Scientist: The target is a PRD domain-containing protein from Solobacterium, possibly just one domain of it: MIDKNSIIERLDILREANIISPTVRKKSELVVNRFLDISDDFDQEKMDVFCVHLAIALSRVEKGECESETDENIVAEIKKNGNYNEASKILNEIEDLFQMEIPEGEKILLLIHICNLLER

The starting binder is a nanobody: QVQLQESGGGLVQPGGSLRLSCIASGRTSDILLMGWFRQVPGKERTFVSGITWEDGNEYYVNSVKGRFTISRDRAKNTVYLQMNSLKPEDTAVYYCAALSESDAGLYWGQGTQVTVSS

Predicted structure:
């Protein structure tokens, strides 16, 4: 079972330090709630890591400061992951929810974390 | 694991200055940001100032802008808070905090007392 307070504390620190905006803080919590609806047996540390990286990625998208380059070997490797299709679907749902387009470099990094979360 | 140790607190008159230091030890290679929070007895801990470790971007709560300056020395794994023009309302326990990127570990120091009183 995930301790949501651990995630909220990290999001609050990032918000209070102005690393992320109030909007990004809210969006990040909504995504976390979506994952908790999928399953309640995710790994706590992997979830904490995902949430911090999600918040920072959303902040970069908001500011227009996104990574544009991705290592082709990493892209090929993540596409071979057995969870890739499910992770991609979840990421597409996040983009639809917030009416945003996440640049490819940020997507690949998030997909790595989502695939890691989905491992049994 | 990151351990944080604050120093530099004390008693000072209004208008005075203090400089806080916080030394990080342990697994410090992936610190994302460090910062300072403060707590008055009976109230929640609140943000004062933060600095991103790699880029050195500085953040401040409005009530301390222009009076407090955060800085870091990456070689010494140390963050500093220079507090000038201190007011009685700055009286609090000041806590150092660090967030590590790889494990999303959130670490706190034990706090250092700052008292601004005539």
């Amino acid at each position: 079972m995930i301790d949501k307070n651990s995630i909220i504390e990290r999001l609050d620190i990032l918000r209070e330090a102005n690393i992320i905006s109030p909007t990004v803080r809210k969006k990040s919590e909504l995504v976390v709630n979506r994952f908790l609806d999928i399953s309640d047996d995710f790994d706590q540390e992997k979830m904490d890591v995902f949430c911090v990286h999600l918040a920072i990625a959303l902040s970069r998208v908001e500011k227009g400061e996104c990574e544009s380059e991705t290592d082709e070997n990493i892209v090929a490797e993540i596409k071979k992951n057995g969870n890739y299709n499910e992770a991609s679907k979840i990421l597409n749902e996040i983009e639809d929810l917030f009416q945003m387009e996440i640049p490819e470099g940020e997507k690949i990094l998030l997909l790595i974390h989502i695939c890691n979360l989905l491992e049994r | 694991q990151v351990q944080l140790q604050e120093s530099g607190g004390g008693l000072v008159q209004p208008g005075g200055s203090l400089r806080l230091s916080c030394i990080a030890s342990g697994r410090t290679s992936d610190i994302l940001l460090m910062g300072w929070f403060r707590q008055v007895p009976g109230k929640e801990r609140t943000f004062v100032s933060g600095i991103t470790w790699e880029d050195g971007n500085e953040y401040y709560v409005n009530s301390v802008k222009g009076r407090f300056t955060i800085s870091r020395d990456r070689a010494k794994n140390t963050v500093y808070l220079q507090m000038n023009s201190l007011k009685p309302e700055d009286t609090a326990v000041y806590y150092c905090a660090a967030l590590s990127e790889s494990d999303a570990g959130l670490y706190w120091g034990q706090g250092t007392q700052v008292t601004v009183s005539s």

Where do they meet?

Colleague: At a mostly helical site. One part comprises target E9, R10, I13, L14, E16 and A17, followed by loop residues N18 and I19. The other comprises target D48, V49, V52, H53 and I56. All three CDR loops of the nanobody take part, along with its framework residues F37, F47 and W108. Numbering is sequential along each chain and follows no antibody scheme. The structures and binding effects are all computed, not measured, so they may be mistaken.

Scientist: What happens with L32->R and L33->D, in the binder's CDR1?

Colleague: Predicted binding is reduced. In the starting design, L32 rests against target I56 and L33 against target I19. The candidate has no reliable placement, but putting charges beside two hydrophobic side chains is a plausible cost.

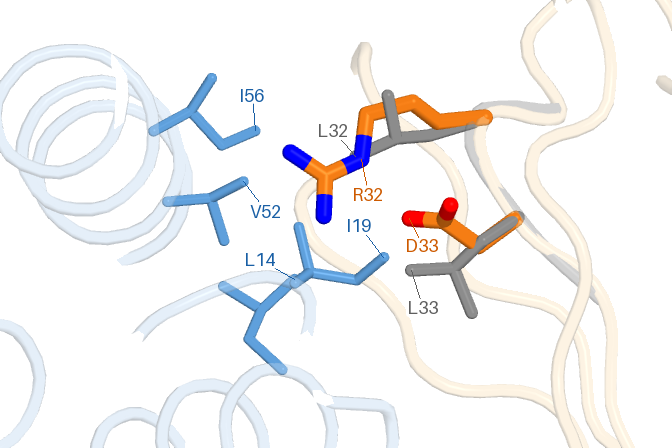
L32->R and L33->D laid onto the earlier pose near target I19 and I56, with old side chains gray, new ones orange and target residues blue. Dashes in these pictures mark polar contacts in a single prediction; only those that persist from model to model count as bonds in the text.

Scientist: And S102->E, in CDR3?

Colleague: Predicted binding is essentially unchanged. Serine only grazes target V49, and glutamate only grazes V49 and H53, while binder F47 loses its contact with target A17. The new charge seems to find no firm partner, and the starting design stays.

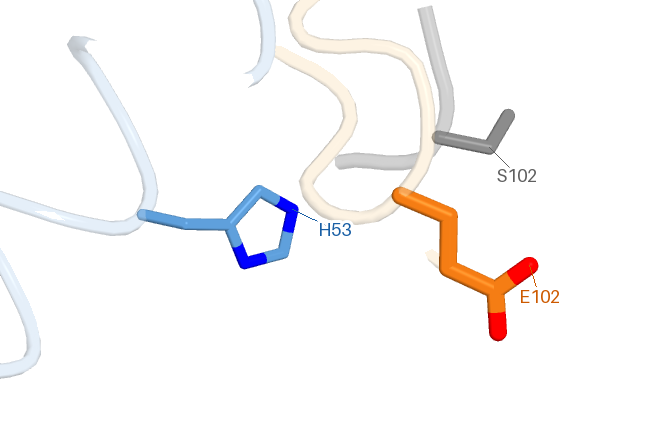
S102->E beside target H53.

Scientist: What about G105->A, in the same loop?

Colleague: It is predicted to diminish binding. Glycine makes only faint contact with target R10, and the alanine candidate cannot be placed with confidence, so the contacts explain little. The loop may need glycine's small size or backbone freedom.

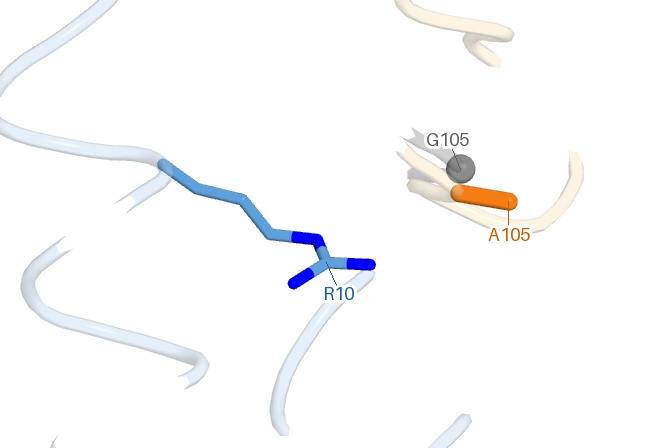
G105->A beside target R10.

Scientist: How does S102->W fare together with L106->E?

Colleague: This CDR3 pair reduces predicted binding. S102 is peripheral, whereas L106 lies against target E9 and I13. The new arrangement is uncertain. Glutamate could repel E9 and cover I13 poorly, though the bulky tryptophan may also contribute.

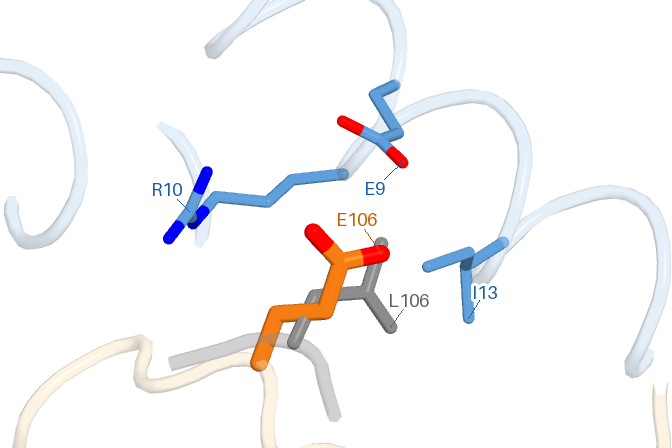
L106->E with target E9, R10 and I13.

Scientist: What do E101->L and D103->S do in CDR3?

Colleague: They are predicted to boost binding, and both enter the best design so far. E101 hardly reaches target H53, but L101 nestles against it and hydrogen-bonds to it through the binder's backbone. D103 skims target E45 and V49, while S103 skims only V49. Binder L32 also gains contact with target I19. Better packing at H53 and less negative charge near E45 could both help, so neither mutation gets sole credit.

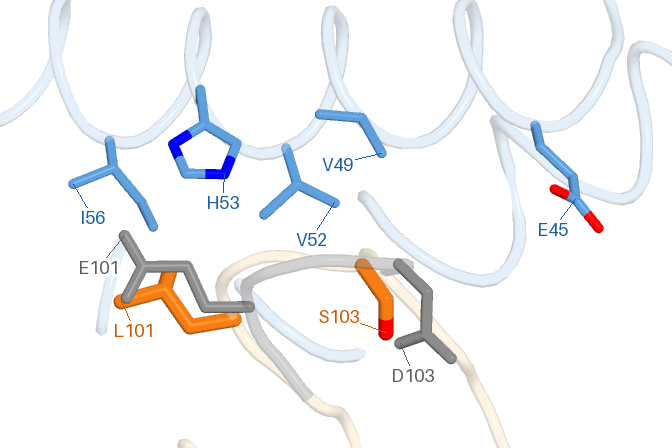
E101->L and D103->S with target E45, V49 and H53.

Scientist: On that background, what about L32->F in CDR1?

Colleague: Predicted binding stays about level, so leucine remains. Phenylalanine keeps the contact with target I19 and also reaches I56. Elsewhere, binder L33 picks up target A17, and binder Y59 picks up target I19. These extra contacts bring no clear predicted benefit.

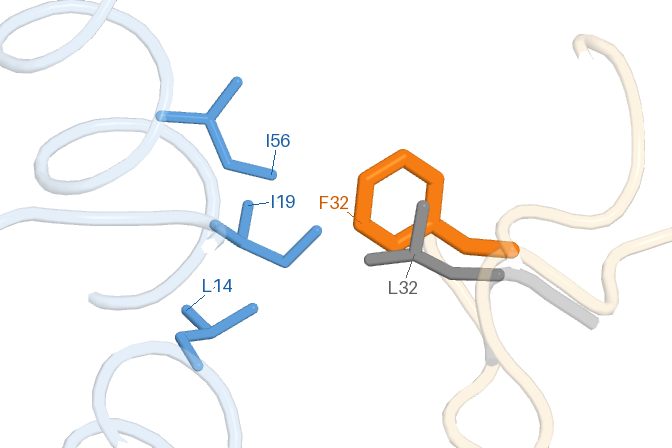
L32->F among target L14, I19 and I56.

Scientist: Suppose CDR3 takes L99->I and S102->Q?

Colleague: Predicted binding is greatly reduced. L99 normally meets target L14, while S102 just brushes target V49 and H53. No dependable pose emerges for the candidate. Isoleucine is hydrophobic too, but branches closer to the backbone, so shape may matter here. An effect of the glutamine cannot be excluded.

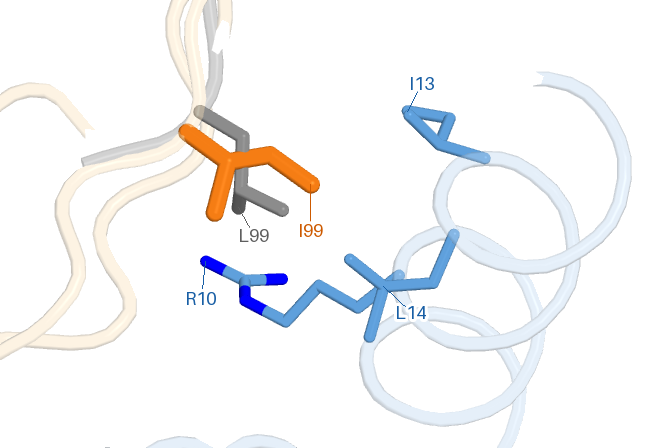
L99->I with target R10, I13 and L14.

Scientist: And L99->Y with S103->G?

Colleague: That candidate is predicted to diminish binding sharply. It replaces the leucine against target L14 and the serine near target V49, and its own contacts are unresolved. Tyrosine might crowd the helix, while glycine might make CDR3 too flexible.

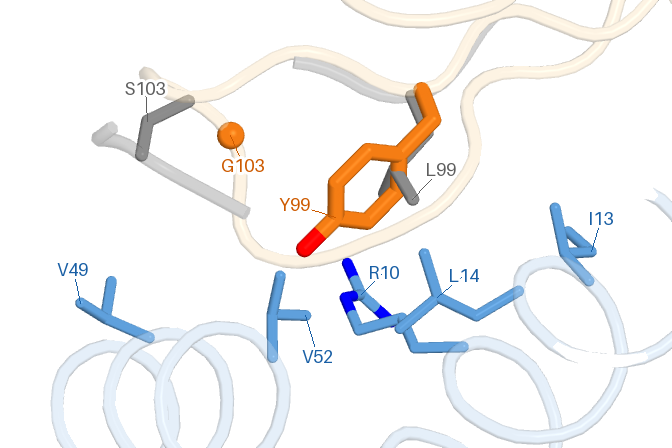
L99->Y and S103->G laid onto the earlier pose near target L14 and V49.

Scientist: What comes of Y59->M in CDR2, combined with L99->W?

Colleague: A large reduction in predicted binding. Beforehand, Y59 lies over target A17 and N18, and L99 against target L14. Afterwards, the binder's position is unclear. Tryptophan may be too large for the space leucine fills, but methionine's share cannot be separated out.

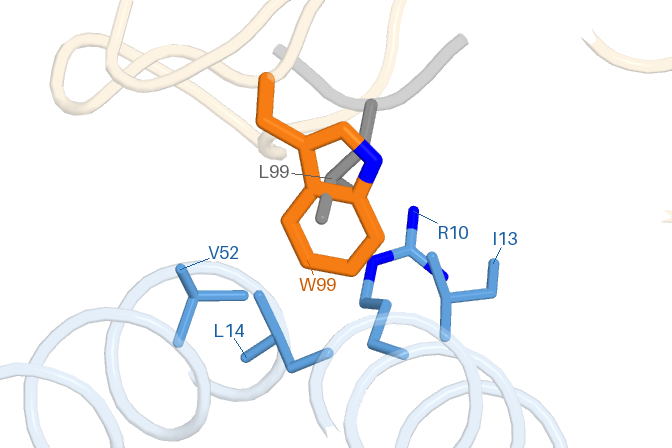
L99->W with target R10, I13, L14 and V52.

Scientist: How about S102->Y and A104->V in CDR3?

Colleague: Together they greatly diminish predicted binding. Unlike the peripheral S102, A104 sits closely against target D48, V49 and V52, and its backbone hydrogen-bonds to target R10. The candidate lacks a trustworthy pose. Valine's extra methyl groups may not fit, although tyrosine adds bulk as well.

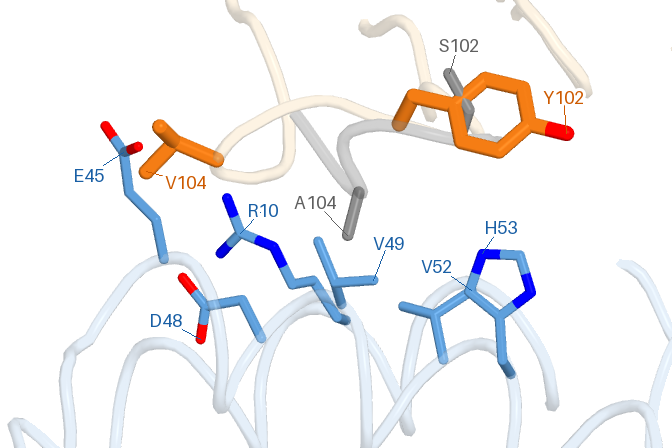
A104->V and S102->Y laid onto the earlier pose near target R10, D48, V49, V52 and H53.

Scientist: What is the result of L99->D with L106->T?

Colleague: Predicted binding falls steeply. L99 covers target L14, and L106 at this stage touches target E9, R10 and I13. The replacements cannot be located reliably, but both are smaller and more polar, and would presumably cover the helix's hydrophobic face less well.

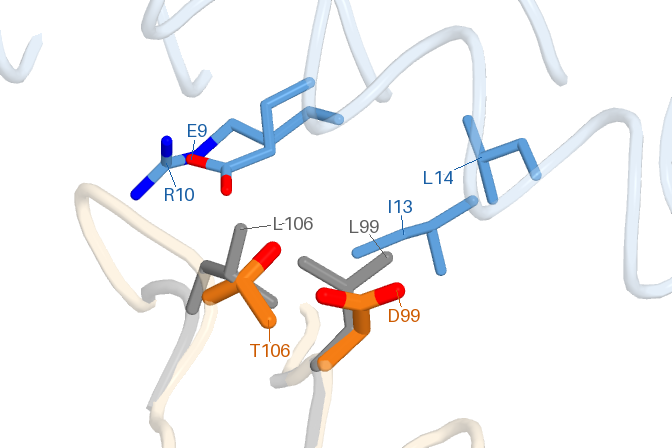
L106->T and L99->D laid onto the earlier pose along target E9, R10, I13 and L14.

Scientist: And S103->Y alone?

Colleague: It is predicted to diminish binding severely. Serine scarcely touches target V49, and the tyrosine candidate has no settled placement, so the contacts offer little explanation. A large ring may clash or reshape the loop. A position with little contact does not necessarily have room to spare.

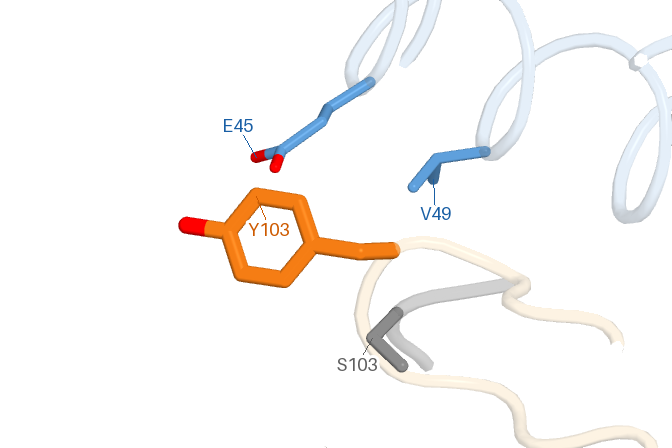
S103->Y laid onto the earlier pose near target E45 and V49.

Scientist: What about T52->Q in CDR2, together with S102->E?

Colleague: Predicted binding is improved, and both mutations join the best design so far. Threonine leans on target I19. Glutamine keeps that contact and adds a hydrogen bond to the backbone of target A17, probably helped by its longer reach. E102, like serine, only brushes target V49 and H53. Since S102->E alone makes little difference in the starting design, glutamine is the likelier contributor, though no candidate tests it alone.

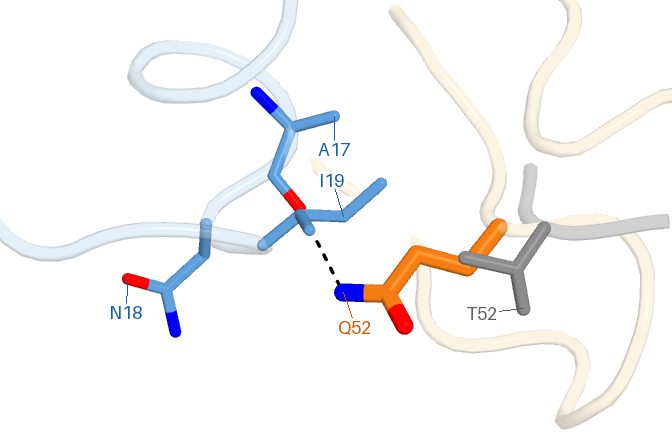
T52->Q with target A17, N18 and I19.

Scientist: From there, what do Q52->R and A104->L do?

Colleague: They reduce predicted binding by a wide margin. The pair alters both Q52's hold on target A17 and I19 and A104's seat against target D48, V49 and V52, leaving no credible pose. Arginine may not reproduce the amide's hydrogen bond, and leucine may overfill alanine's space.

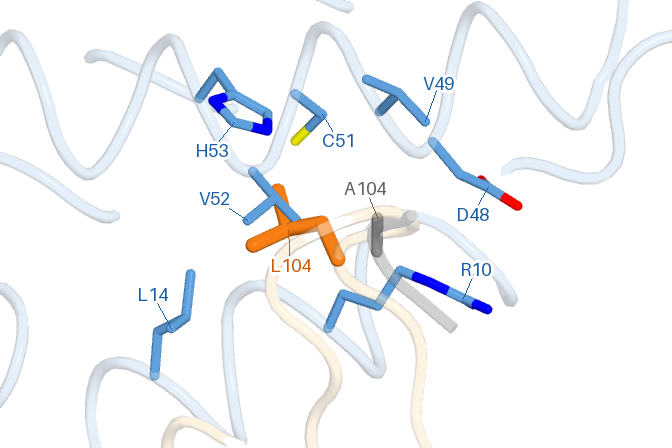
A104->L laid onto the earlier pose among target R10, D48, V49 and V52.

Scientist: And Q52->V with L106->D?

Colleague: Predicted binding is much reduced, and the new contacts are uncertain. Valine's side chain cannot make glutamine's hydrogen bond to target A17. Aspartate would replace leucine's contact with target E9 and I13 with a negative charge near E9. Either could account for the loss.

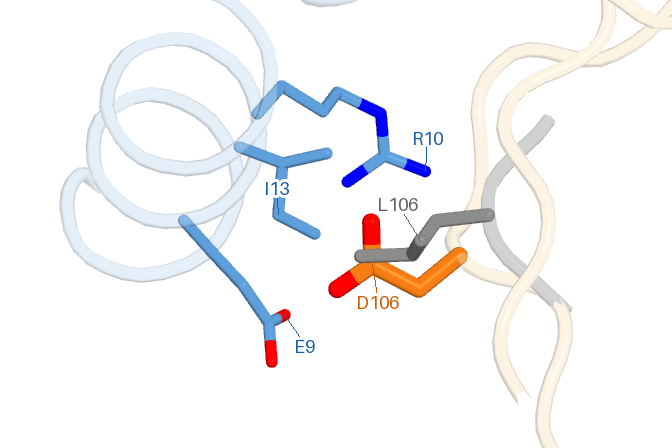
L106->D laid onto the earlier pose beside target E9, R10 and I13.

Scientist: What does A104->S do by itself?

Colleague: It strongly diminishes predicted binding. Serine adds just a hydroxyl where alanine meets target D48, V49 and V52, yet the binder no longer has a well-defined position. Together with the valine and leucine candidates, this suggests a tight space that suits a methyl group and tolerates little extra bulk or polarity. Any shift might also strain the backbone hydrogen bond to target R10.

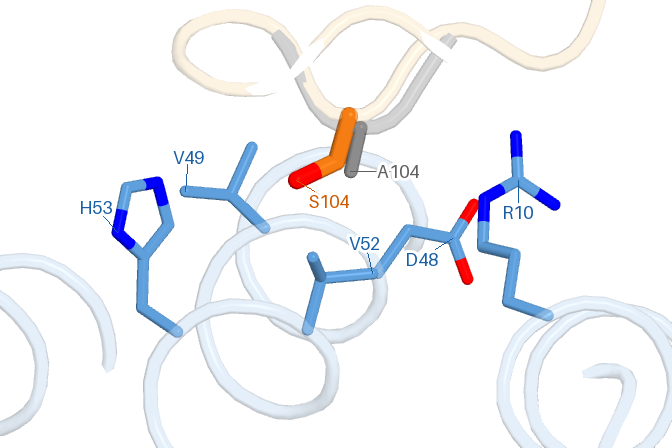
A104->S with target R10, D48, V49 and V52.

Scientist: How does L32->Y fare in CDR1?

Colleague: There is no clear change in predicted binding, so it is not carried forward. Like phenylalanine, tyrosine retains target I19 and adds I56. Binder F47 gains target A17 and binder W108 gains target I13, while binder L33 loses I13. The position appears to accept an aromatic ring without profiting from it.

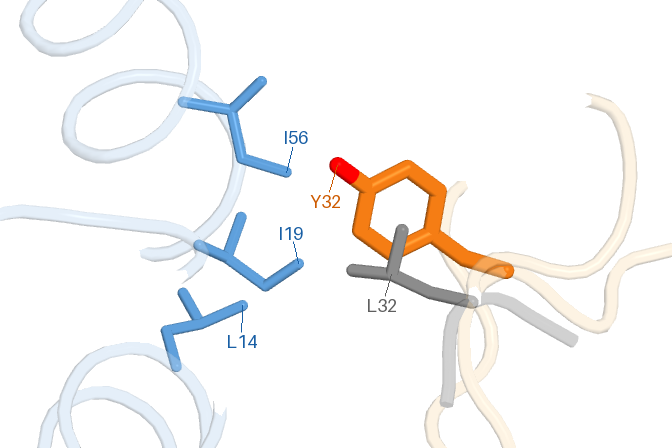
L32->Y among target L14, I19 and I56.

Scientist: And Y59->T in CDR2?

Colleague: It is predicted to boost binding greatly, and it is kept. Threonine preserves tyrosine's contacts with target A17 and N18 and adds a hydrogen bond to the backbone of target E16. Binder Q52 gains a hydrogen bond to the backbone of target N18, and binder W108 gains contact with target I13. The shorter side chain plausibly puts its hydroxyl within reach of the helix end, where backbone carbonyls often lack partners, and lets CDR2 settle more snugly.

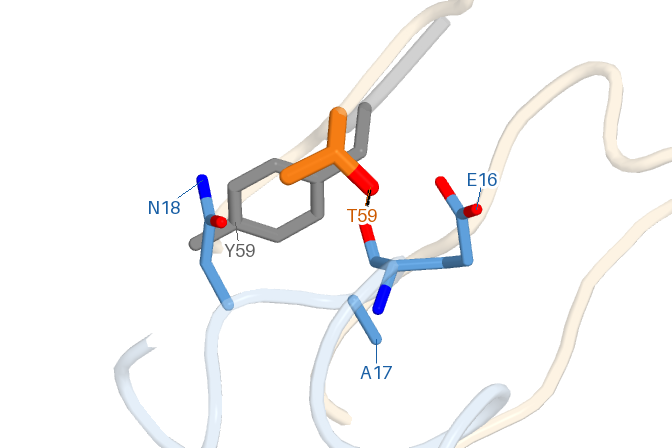
Y59->T with target E16, A17 and N18.

Scientist: Which design is best overall?

Colleague: The one carrying T52->Q, Y59->T, E101->L, S102->E and D103->S. Its predicted binding is far better than the starting design's, and its interface is modelled with confidence. Its sequence is: QVQLQESGGGLVQPGGSLRLSCIASGRTSDILLMGWFRQVPGKERTFVSGIQWEDGNETYVNSVKGRFTISRDRAKNTVYLQMNSLKPEDTAVYYCAALSLESAGLYWGQGTQVTVSS

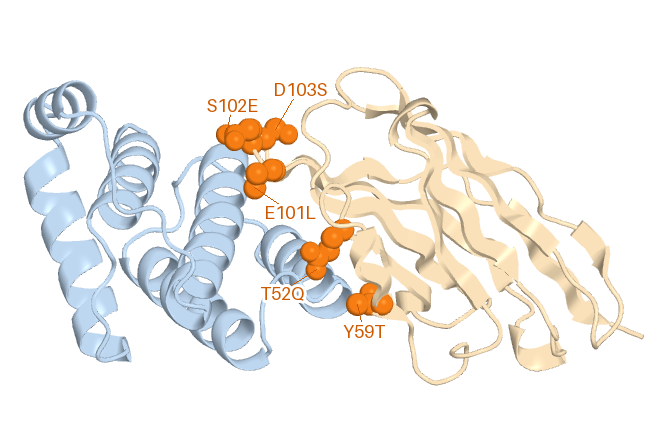
The whole final complex, with the target pale blue, the binder pale orange and side chains that differ from the start as orange spheres.

Scientist: So what does this target want from a binder?

Colleague: The predictions favor hydrophobic cover for target I13, L14 and I19, supplied by binder L32, L33, F37, L99, L106 and W108. Beside that patch, they favor neutral polar side chains in CDR2, with Q52 and T59 hydrogen-bonding to the target backbone from E16 to N18. In CDR3, they favor leucine at 101 against target H53 and alanine at 104 against target D48, V49 and V52, each also making a backbone hydrogen bond.

They argue against enlarging binder A104 or G105, or putting a bulky ring at 103. Keeping leucine at 99 and 106 and avoiding charges at 32 and 33 also looks prudent, though that evidence comes only from paired mutations. Aromatic rings at 32 and glutamate at 102 are tolerated, but bring no clear predicted gain on their own.